# Minibinder substitutions against ubiquitin-conjugating enzyme E2 R1

The target is human ubiquitin-conjugating enzyme E2 R1.

Target sequence: MARPLVPSSQKALLLELKGLQEEPVEGFRVTLVDEGDLYNWEVAIFGPPNTYYEGGYFKARLKFPIDYPYSPPAFRFLTKMWHPNIYETGDVCISILHPPVDDPQSGELPSERWNPTQNVRTILLSVISLLNEPNTFSPANVDASVMYRKWKESKGKDREYTDIIRKQVLGTKVDAERDGVKVPTTLAEYCVKTKAPAPDEGSDLFYDDYYEDGEVEEEADSCFGDDEDDSGTEES

Starting binder sequence: QTKESLEALSRRESLRAAAQPFDDGMRILDAAEAMLRERATTPKLRTAASELVFRVDIFREYLRRREAAQ

Modelled complex:
Amino acid sequence: MARPLVPSSQKALLLELKGLQEEPVEGFRVTLVDEGDLYNWEVAIFGPPNTYYEGGYFKARLKFPIDYPYSPPAFRFLTKMWHPNIYETGDVCISILHPPVDDPQSGELPSERWNPTQNVRTILLSVISLLNEPNTFSPANVDASVMYRKWKESKGKDREYTDIIRKQVLGTKVDAERDGVKVPTTLAEYCVKTKAPAPDEGSDLFYDDYYEDGEVEEEADSCFGDDEDDSGTEES
Amino acid sequence: QTKESLEALSRRESLRAAAQPFDDGMRILDAAEAMLRERATTPKLRTAASELVFRVDIFREYLRRREAAQ
């Protein structure tokens, strides 16, 4: 039997972006880094109230592979974070972002790794859950993991971990002011789904514009495999 | 029927299908597509169902890739 056509990665990303902008995850905002590039998203993250991240304004990038959603994206904080499961580079160590290959040496259940039941919405929810409940089994930042454990075992009397987090949260205020963003500080503010007045109609999405390009020979790969690190910026 | 109920149906059935061997998973996905199309009784719901059927197709391809990798 002939194989069916494979769903387009670009259409999958477009549908997810549309859905997240229409029904945002509480505490998250997503945009494209560049309007013409569906494979590179910017994520703004507001620290949840009643946590040590309250008042925080964090920025991250999602970078999608060309075969998304069959391979996971990379999630990387641009804001400096102090957390057991976040490398100093900003890369997040979390099982749902691991490739879908069965790897017995990882110790992870197959249901814990990436598959198409995961999407950006589930990634964002997993990231915010991780912030509040670090995994100390396999830390990406050993020093942060040690501090977190001391805080937890002392039932909050050792404050070194939370003091670092609060200092970093306060440091994000400059970025929030620069971006003109009011960060929610109460649960009511955080949970309110602010409905910007709908722009009056007349703004049709160009949802179908690119499907007419489906027959274009793929040339975009000419740049893959070049240096990914250039000009001295260490961004991801 | 609401858009949210179609989304929940699609998600639930896709998760069930992903947990099954290839043939059973594909049968679940075929049934899910049929349910989405049957329950999409208004033009707005038909648009939502088409988007959800696209996601069902993503899971069909996932199952094919998983089967081929065995």
């Amino acid at each position: 039997m002939a194989r069916p056509l494979v769903p387009s990665s670009q259409k999958a990303l477009l549908l997810e972006l549309k859905g997240l902008q229409e029904e945002p995850v509480e505490g998250f905002r997503v945009t494209l880094v560049d309007e013409g590039d569906l494979y590179n998203w910017e994520v703004a993250i507001f620290g949840p109230p009643n946590t040590y991240y309250e008042g925080g304004y964090f920025k991250a990038r999602l970078k999608f592979p060309i075969d998304y959603p069959y391979s996971p994206p990379a999630f990387r904080f641009l804001t400096k974070m102090w957390h057991p499961n976040i490398y100093e580079t900003g890369d997040v160590c979390i099982s749902i972002l691991h490739p879908p290959v069965d790897d017995p040496q990882s110790g992870e259940l197959p249901s814990e790794r990436w598959n198409p039941t995961q999407n950006v919405r589930t990634i964002l929810l997993s990231v915010i859950s991780l912030l509040n409940e670090p995994n100390t089994f396999s830390p990406a930042n050993v020093d942060a993991s040690v501090m977190y454990r001391k805080w937890k075992e002392s039932k909050g009397k050792d404050r070194e971990y939370t003091d670092i987090i609060r200092k970093q949260v306060l440091g994000t205020k400059v970025d929030a002011e620069r971006d003109g963003v009011k960060v929610p500080t109460t649960l009511a503010e955080y949970c309110v789904k602010t409905k910007a007045p709908a722009p009056d109609e007349g703004s049709d999405l160009f949802y179908d514009d690119y499907y007419e390009d489906g027959e274009v020979e793929e040339e975009a790969d000419s740049c893959f495999g070049d240096d990914e690190d250039d000009s001295g910026t260490e961004e991801s | 029927q609401t858009k949210e109920s179609l989304e929940a149906l699609s998600r639930r059935e896709s998760l069930r299908a992903a947990a099954q061997p290839f043939d059973d998973g594909m049968r679940i996905l075929d049934a899910a597509e049929a349910m989405l199309r049957e329950r999409a009784t208004t033009p707005k719901l038909r648009t939502a169902a088409s988007e959800l059927v696209f996601r069902v197709d993503i899971f069909r391809e996932y199952l094919r890739r998983r089967e081929a990798a065995q």

All structures and binding effects here are computational predictions, not experimental measurements.

1. If we introduce F54→Y in binder helix 3, we see looser predicted binding than in the starting design. Phenylalanine rests against target P7, K11, A12 and L15, while tyrosine trades K11 and L15 for Y210 and Y211. The binder shifts, and its I58 loses a backbone hydrogen bond to target Y70. The added hydroxyl may suit this largely nonpolar patch poorly.

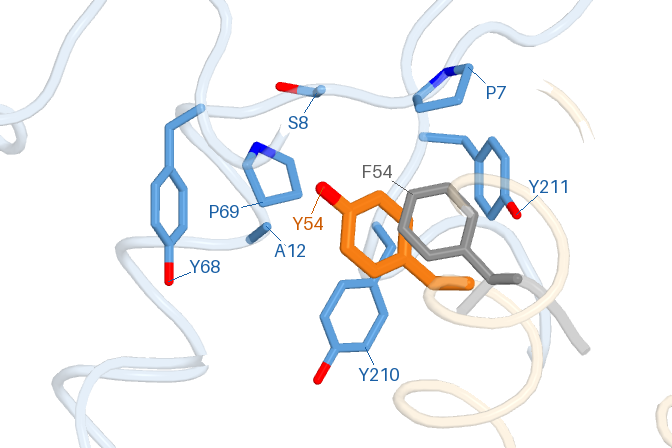
F54→Y, with the old side chain gray, the new one orange and target residues, including P7, A12, Y210 and Y211, blue. Throughout, dashed lines are the polar contacts of just the one model drawn; some don't hold up in repeat predictions, and the text doesn't count them.

2. Taken alone, the Y62→V mutant is predicted to bind less tightly than the starting design. Valine still touches target Y70 and P116, but the binder moves, and its I58 loses both the P116 contact and the hydrogen bond to Y70. A short, branched side chain probably fills this space less well than a ring.

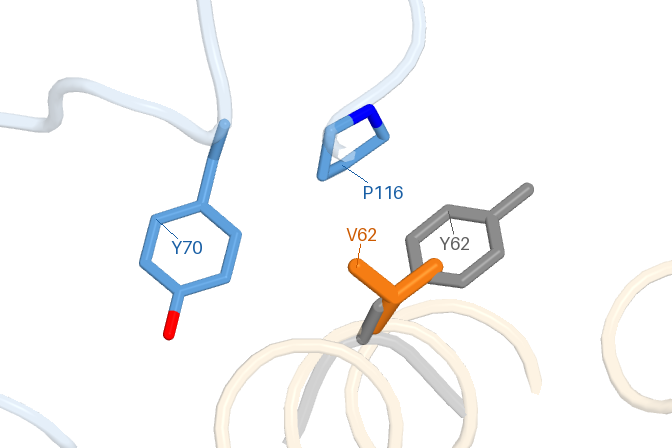
Y62→V beside target Y70 and P116, with the old binder overlaid on the new pose.

3. Note on E51→V with Y62→R: a large predicted affinity loss. Binder E51 originally touches target L15, and binder Y62 meets target Y70 and P116. The mutant cannot be placed reliably on the target. Replacing the ring with a charge may be costly, but the two effects cannot be separated.

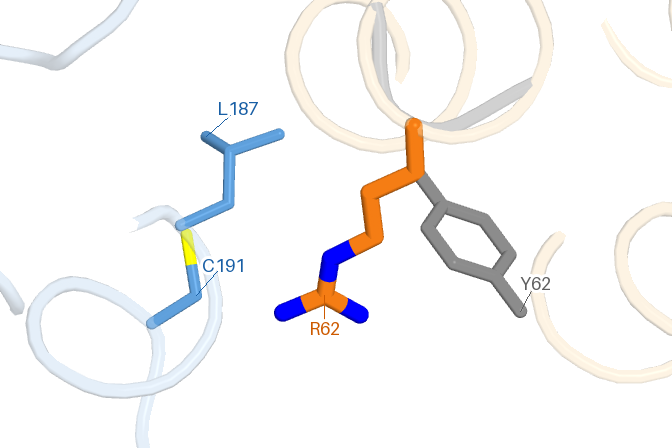
Y62→R with target L187 and C191, the old binder overlaid on the new pose.

4. As for R55→N with R65→W, the binder ends up binding far worse in the prediction. Binder R55 only grazes target L15, E16 and N119, while binder R65 lies against target Y70. No dependable binding arrangement emerges for the mutant, so contacts cannot show which substitution matters.

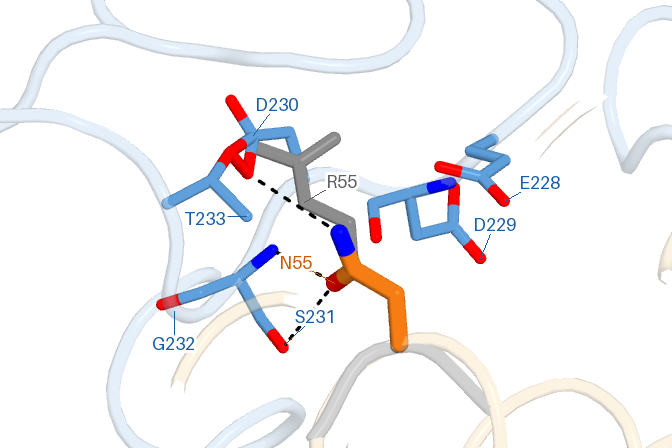
R55→N with target E228 through T233, the old binder overlaid on the new pose.

5. If we introduce R46→K and S50→D, we see slightly tighter predicted binding. Neither helix 3 position has a lasting target contact beforehand, and afterward D50 merely brushes target Y207. The contacts do not explain the gain. Both substitutions carry forward in the best design so far.

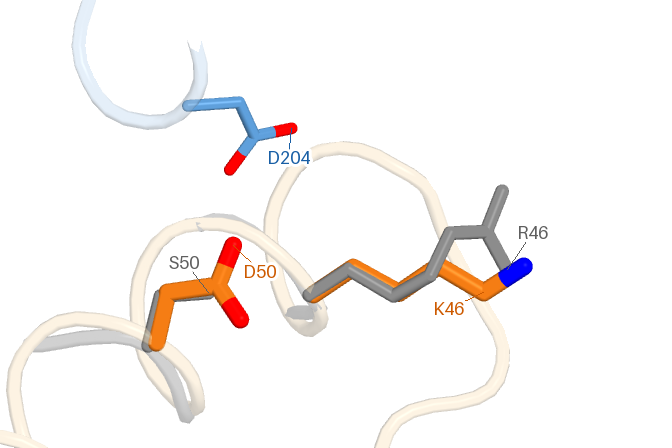
S50→D and R46→K with target D204, the old binder overlaid on the new pose.

6. On its own, Y62→F is expected to give tighter binding than the best design so far. The ring keeps target Y70, N115 and P116 and adds P100, while binder R11 gains a hydrogen bond to the backbone of target T117. Removing the hydroxyl plausibly lets the ring settle against the nonpolar prolines. The substitution is kept.

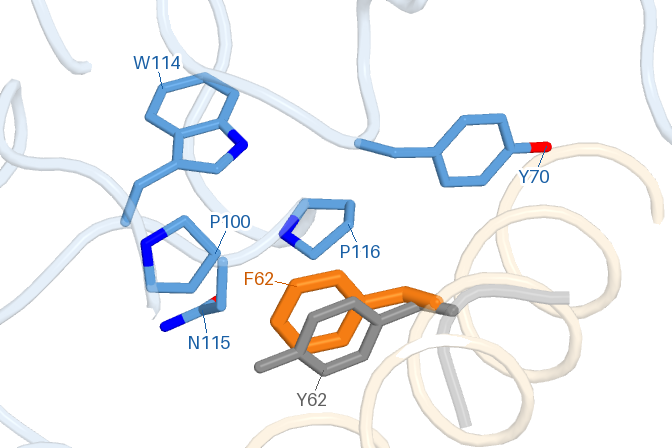
Y62→F among target Y70, P100, W114, N115 and P116.

7. Note on A18→M, F22→Y and F62→W: a large computed drop in affinity. Tryptophan touches the same target residues as phenylalanine, and binder positions 18 and 22 have no steady target partner before or after. However, R11 and L15 in binder helix 1 both let go of target T117. That may explain the drop, though no single substitution can be blamed.

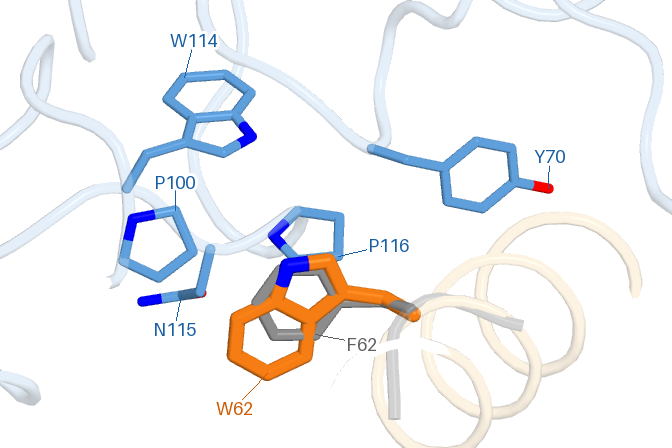
F62→W with target Y70, P100, W114, N115 and P116.

8. As for E38→A, T47→K and F62→W, the binder ends up with slightly better predicted binding. Binder positions 38 and 47 make no lasting target contact, and W62 retains target Y70, P100, N115 and P116. This patch appears to accept the larger ring, although the contacts do not reveal the source of the gain. All three substitutions join the best design so far.

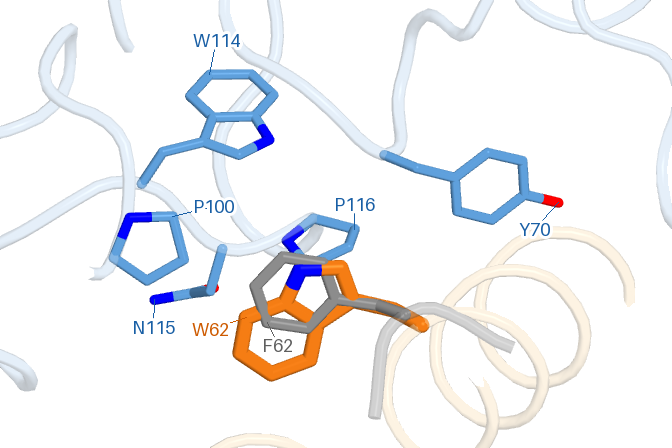
F62→W alongside target Y70, P100, W114, N115 and P116.

9. If we introduce D50→F, E51→I and R65→W, we see looser modelled binding. Previously unengaged, binder position 50 now meets target D209, Y210 and E218, and position 51 grazes D209. Binder W65 keeps target Y70 and adds R3 and P4. Yet the binder shifts, pulling F54 off target P7 and Y210 and breaking the hydrogen bond from D57 to target Y211. The new contacts apparently fail to compensate.

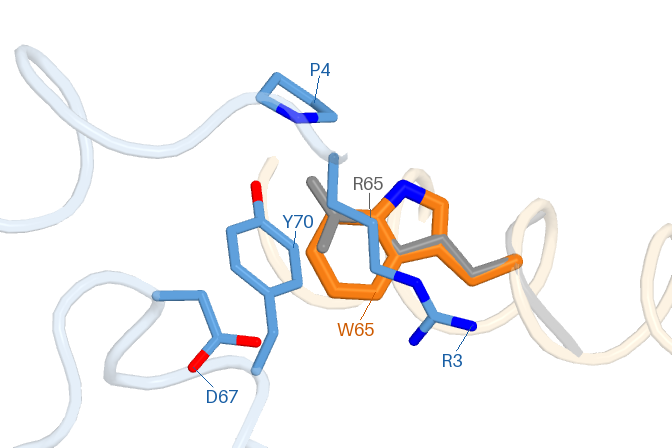
R65→W with target R3, P4, D67 and Y70, the old binder overlaid on the new pose.

10. Taken alone, the F54→L mutant is predicted to bind far less tightly than the best design so far. Phenylalanine spans target P7, A12, L15, Y210 and Y211, whereas with leucine the binder finds no reliable placement. Since tyrosine also fares poorly here, the site seems to favor a flat aromatic ring without a polar tip.

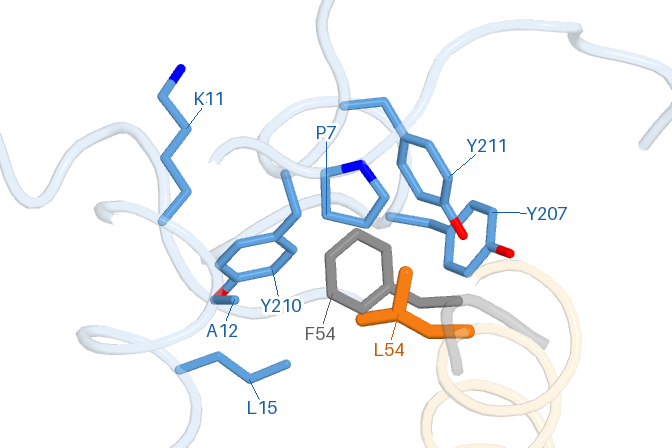
F54→L with target P7, K11, A12, L15, Y207, Y210 and Y211.

11. Note on R37→V, K47→T and R55→Q: a steep fall in predicted affinity. Binder positions 37 and 47 still lack steady contacts, and position 55 goes from skimming target T117 and N119 to skimming P116. The binder repositions, with R11 and L15 leaving target T117 and F59 leaving target N115. Both mutants lacking R55 fare much worse, but neither isolates its role.

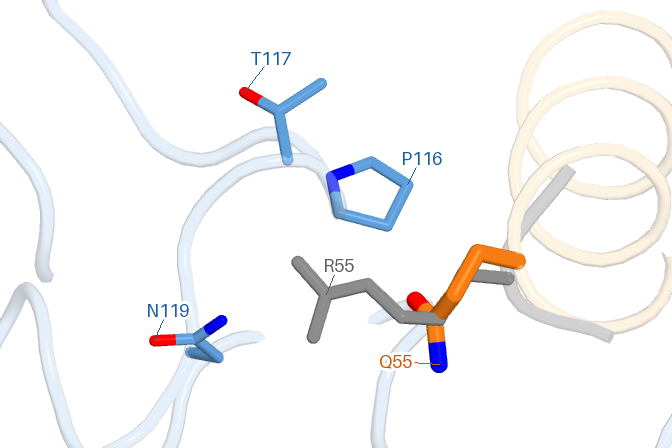
R55→Q near target P116, T117 and N119.

12. As for A18→M, the binder ends up with worse predicted binding. Alanine at this helix 1 position has no stable target contact, while methionine reaches target N115 and P116. The binder moves, and its R11, I58 and F59 lose target T117, P116 and N115, respectively. The longer side chain may crowd a loop that other binder residues already hold.

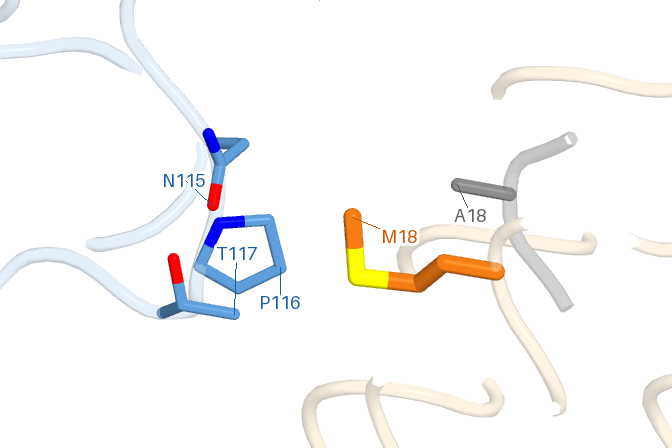
A18→M beside target N115, P116 and T117.

13. If we introduce R37→K, W62→Y and A69→K, we see looser computed binding. Binder K37 now brushes target Y207, and binder K69 forms a new salt bridge with target E219. Position 62 keeps target Y70, N115 and P116 but loses P100. This fits the preference for a ring without a hydroxyl in mutant 6, though the lysines may also contribute.

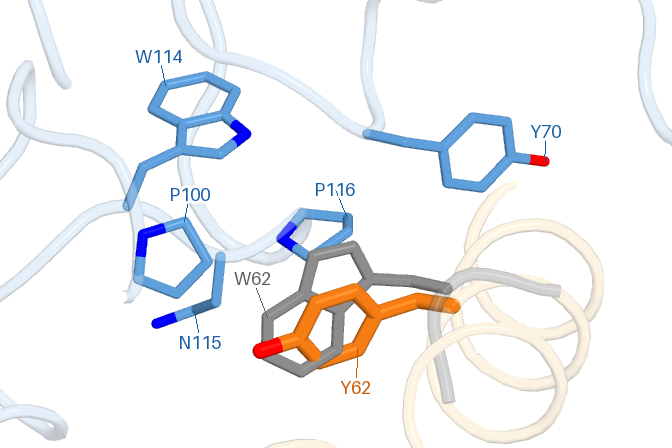
W62→Y among target Y70, P100, W114, N115 and P116.

14. Taken together, A18→M and F22→Y are expected to give weaker binding than the best design so far. Methionine picks up target P110 and N115 as the binder shifts, while position 22 in helix 2 remains without a steady partner. A18→M is unfavorable by itself and could account for the result, leaving the effect of F22→Y unknown.

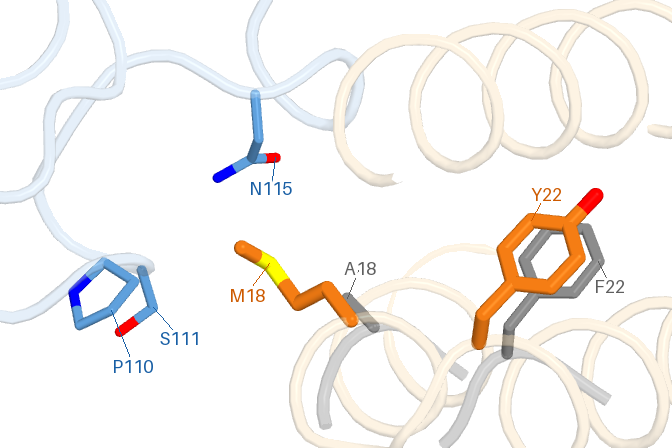
A18→M and F22→Y with target P110, S111 and N115.

15. Note on D57→V: a predicted affinity loss. Aspartate lies against target Y211 and hydrogen bonds to it. Valine's side chain cannot make that bond and touches target P7 instead. The binder moves, and its F54 loses target Y210. Salt bridges appear elsewhere but seem not to make up for these losses.

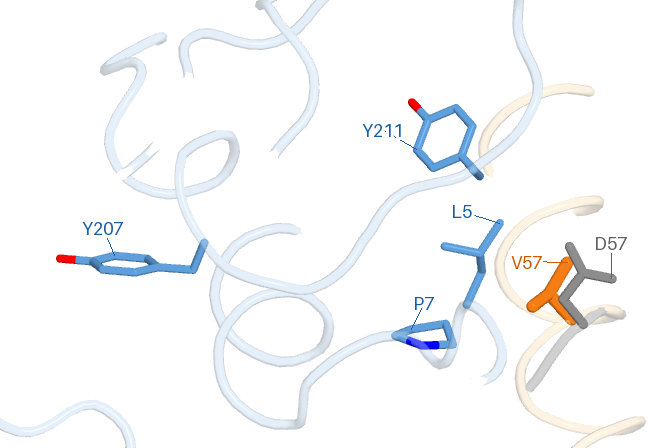
D57→V with target L5, P7, Y207 and Y211.

16. As for D50→Y with D57→V, the binder ends up binding worse in the model. In a shifted pose, the formerly unengaged position 50 meets target L15, L205, F206 and Y210, with a backbone hydrogen bond to Y210. Binder V57 touches target Y207, Y210 and Y211 but lacks the hydrogen bond to Y211. Extra packing apparently does not offset the loss of D57.

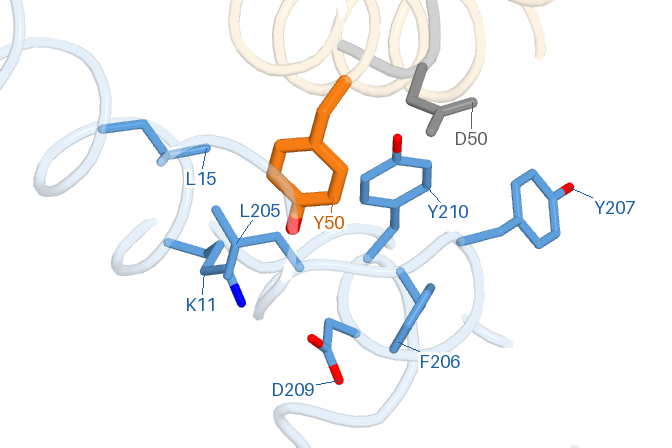
D50→Y with target L15, L205, F206 and Y210, the old binder overlaid on the new pose.

The best design overall is mutant 8, which carries E38→A, R46→K, T47→K, S50→D and Y62→W relative to the start. It is predicted to bind far better than the starting design, and its interface is modelled with confidence.

Final binder sequence: QTKESLEALSRRESLRAAAQPFDDGMRILDAAEAMLRARATTPKLKKAADELVFRVDIFREWLRRREAAQ

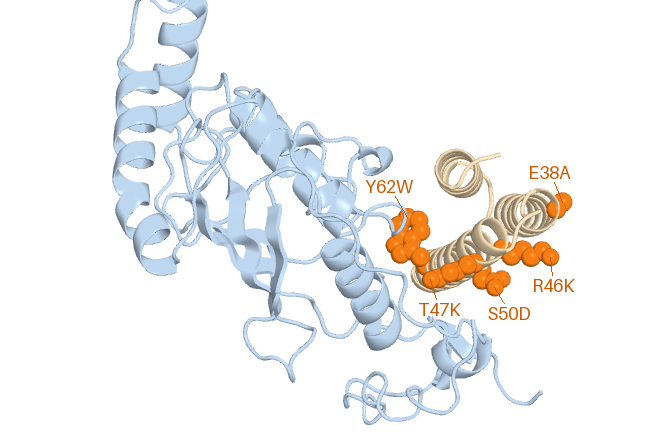
The final complex, with the target pale blue, the binder pale orange and side chains that differ from the start as orange spheres.

The predictions favor an interface carried by binder helix 3, with two aromatic anchors. Position 54 does best as phenylalanine, against target P7, A12, L15, Y210 and Y211. Position 62 favors phenylalanine or tryptophan, which reach target P100 as well as Y70, N115 and P116. Between them, position 57 favors aspartate, probably for its hydrogen bond to target Y211.

Several supporting binder residues are never varied, so their ideal side chains remain untested. Hydrophobic I58 covers target P7, P69, Y70 and P116, and F59 covers target N115 through T117. Binder E61 and R65 lie against target Y70, while R11 and L15 from helix 1 hold target T117.

The predictions disfavor tyrosine or leucine at binder position 54, valine or tyrosine at 62, valine at 57 and methionine at 18. Replacing R55 or adding bulky aromatics at 50 or 65 also looks risky, though these changes appear only in combinations. Every mutant reported to shift the pose fares worse despite gaining contacts, so the predictions favor refining the fit of the existing anchors.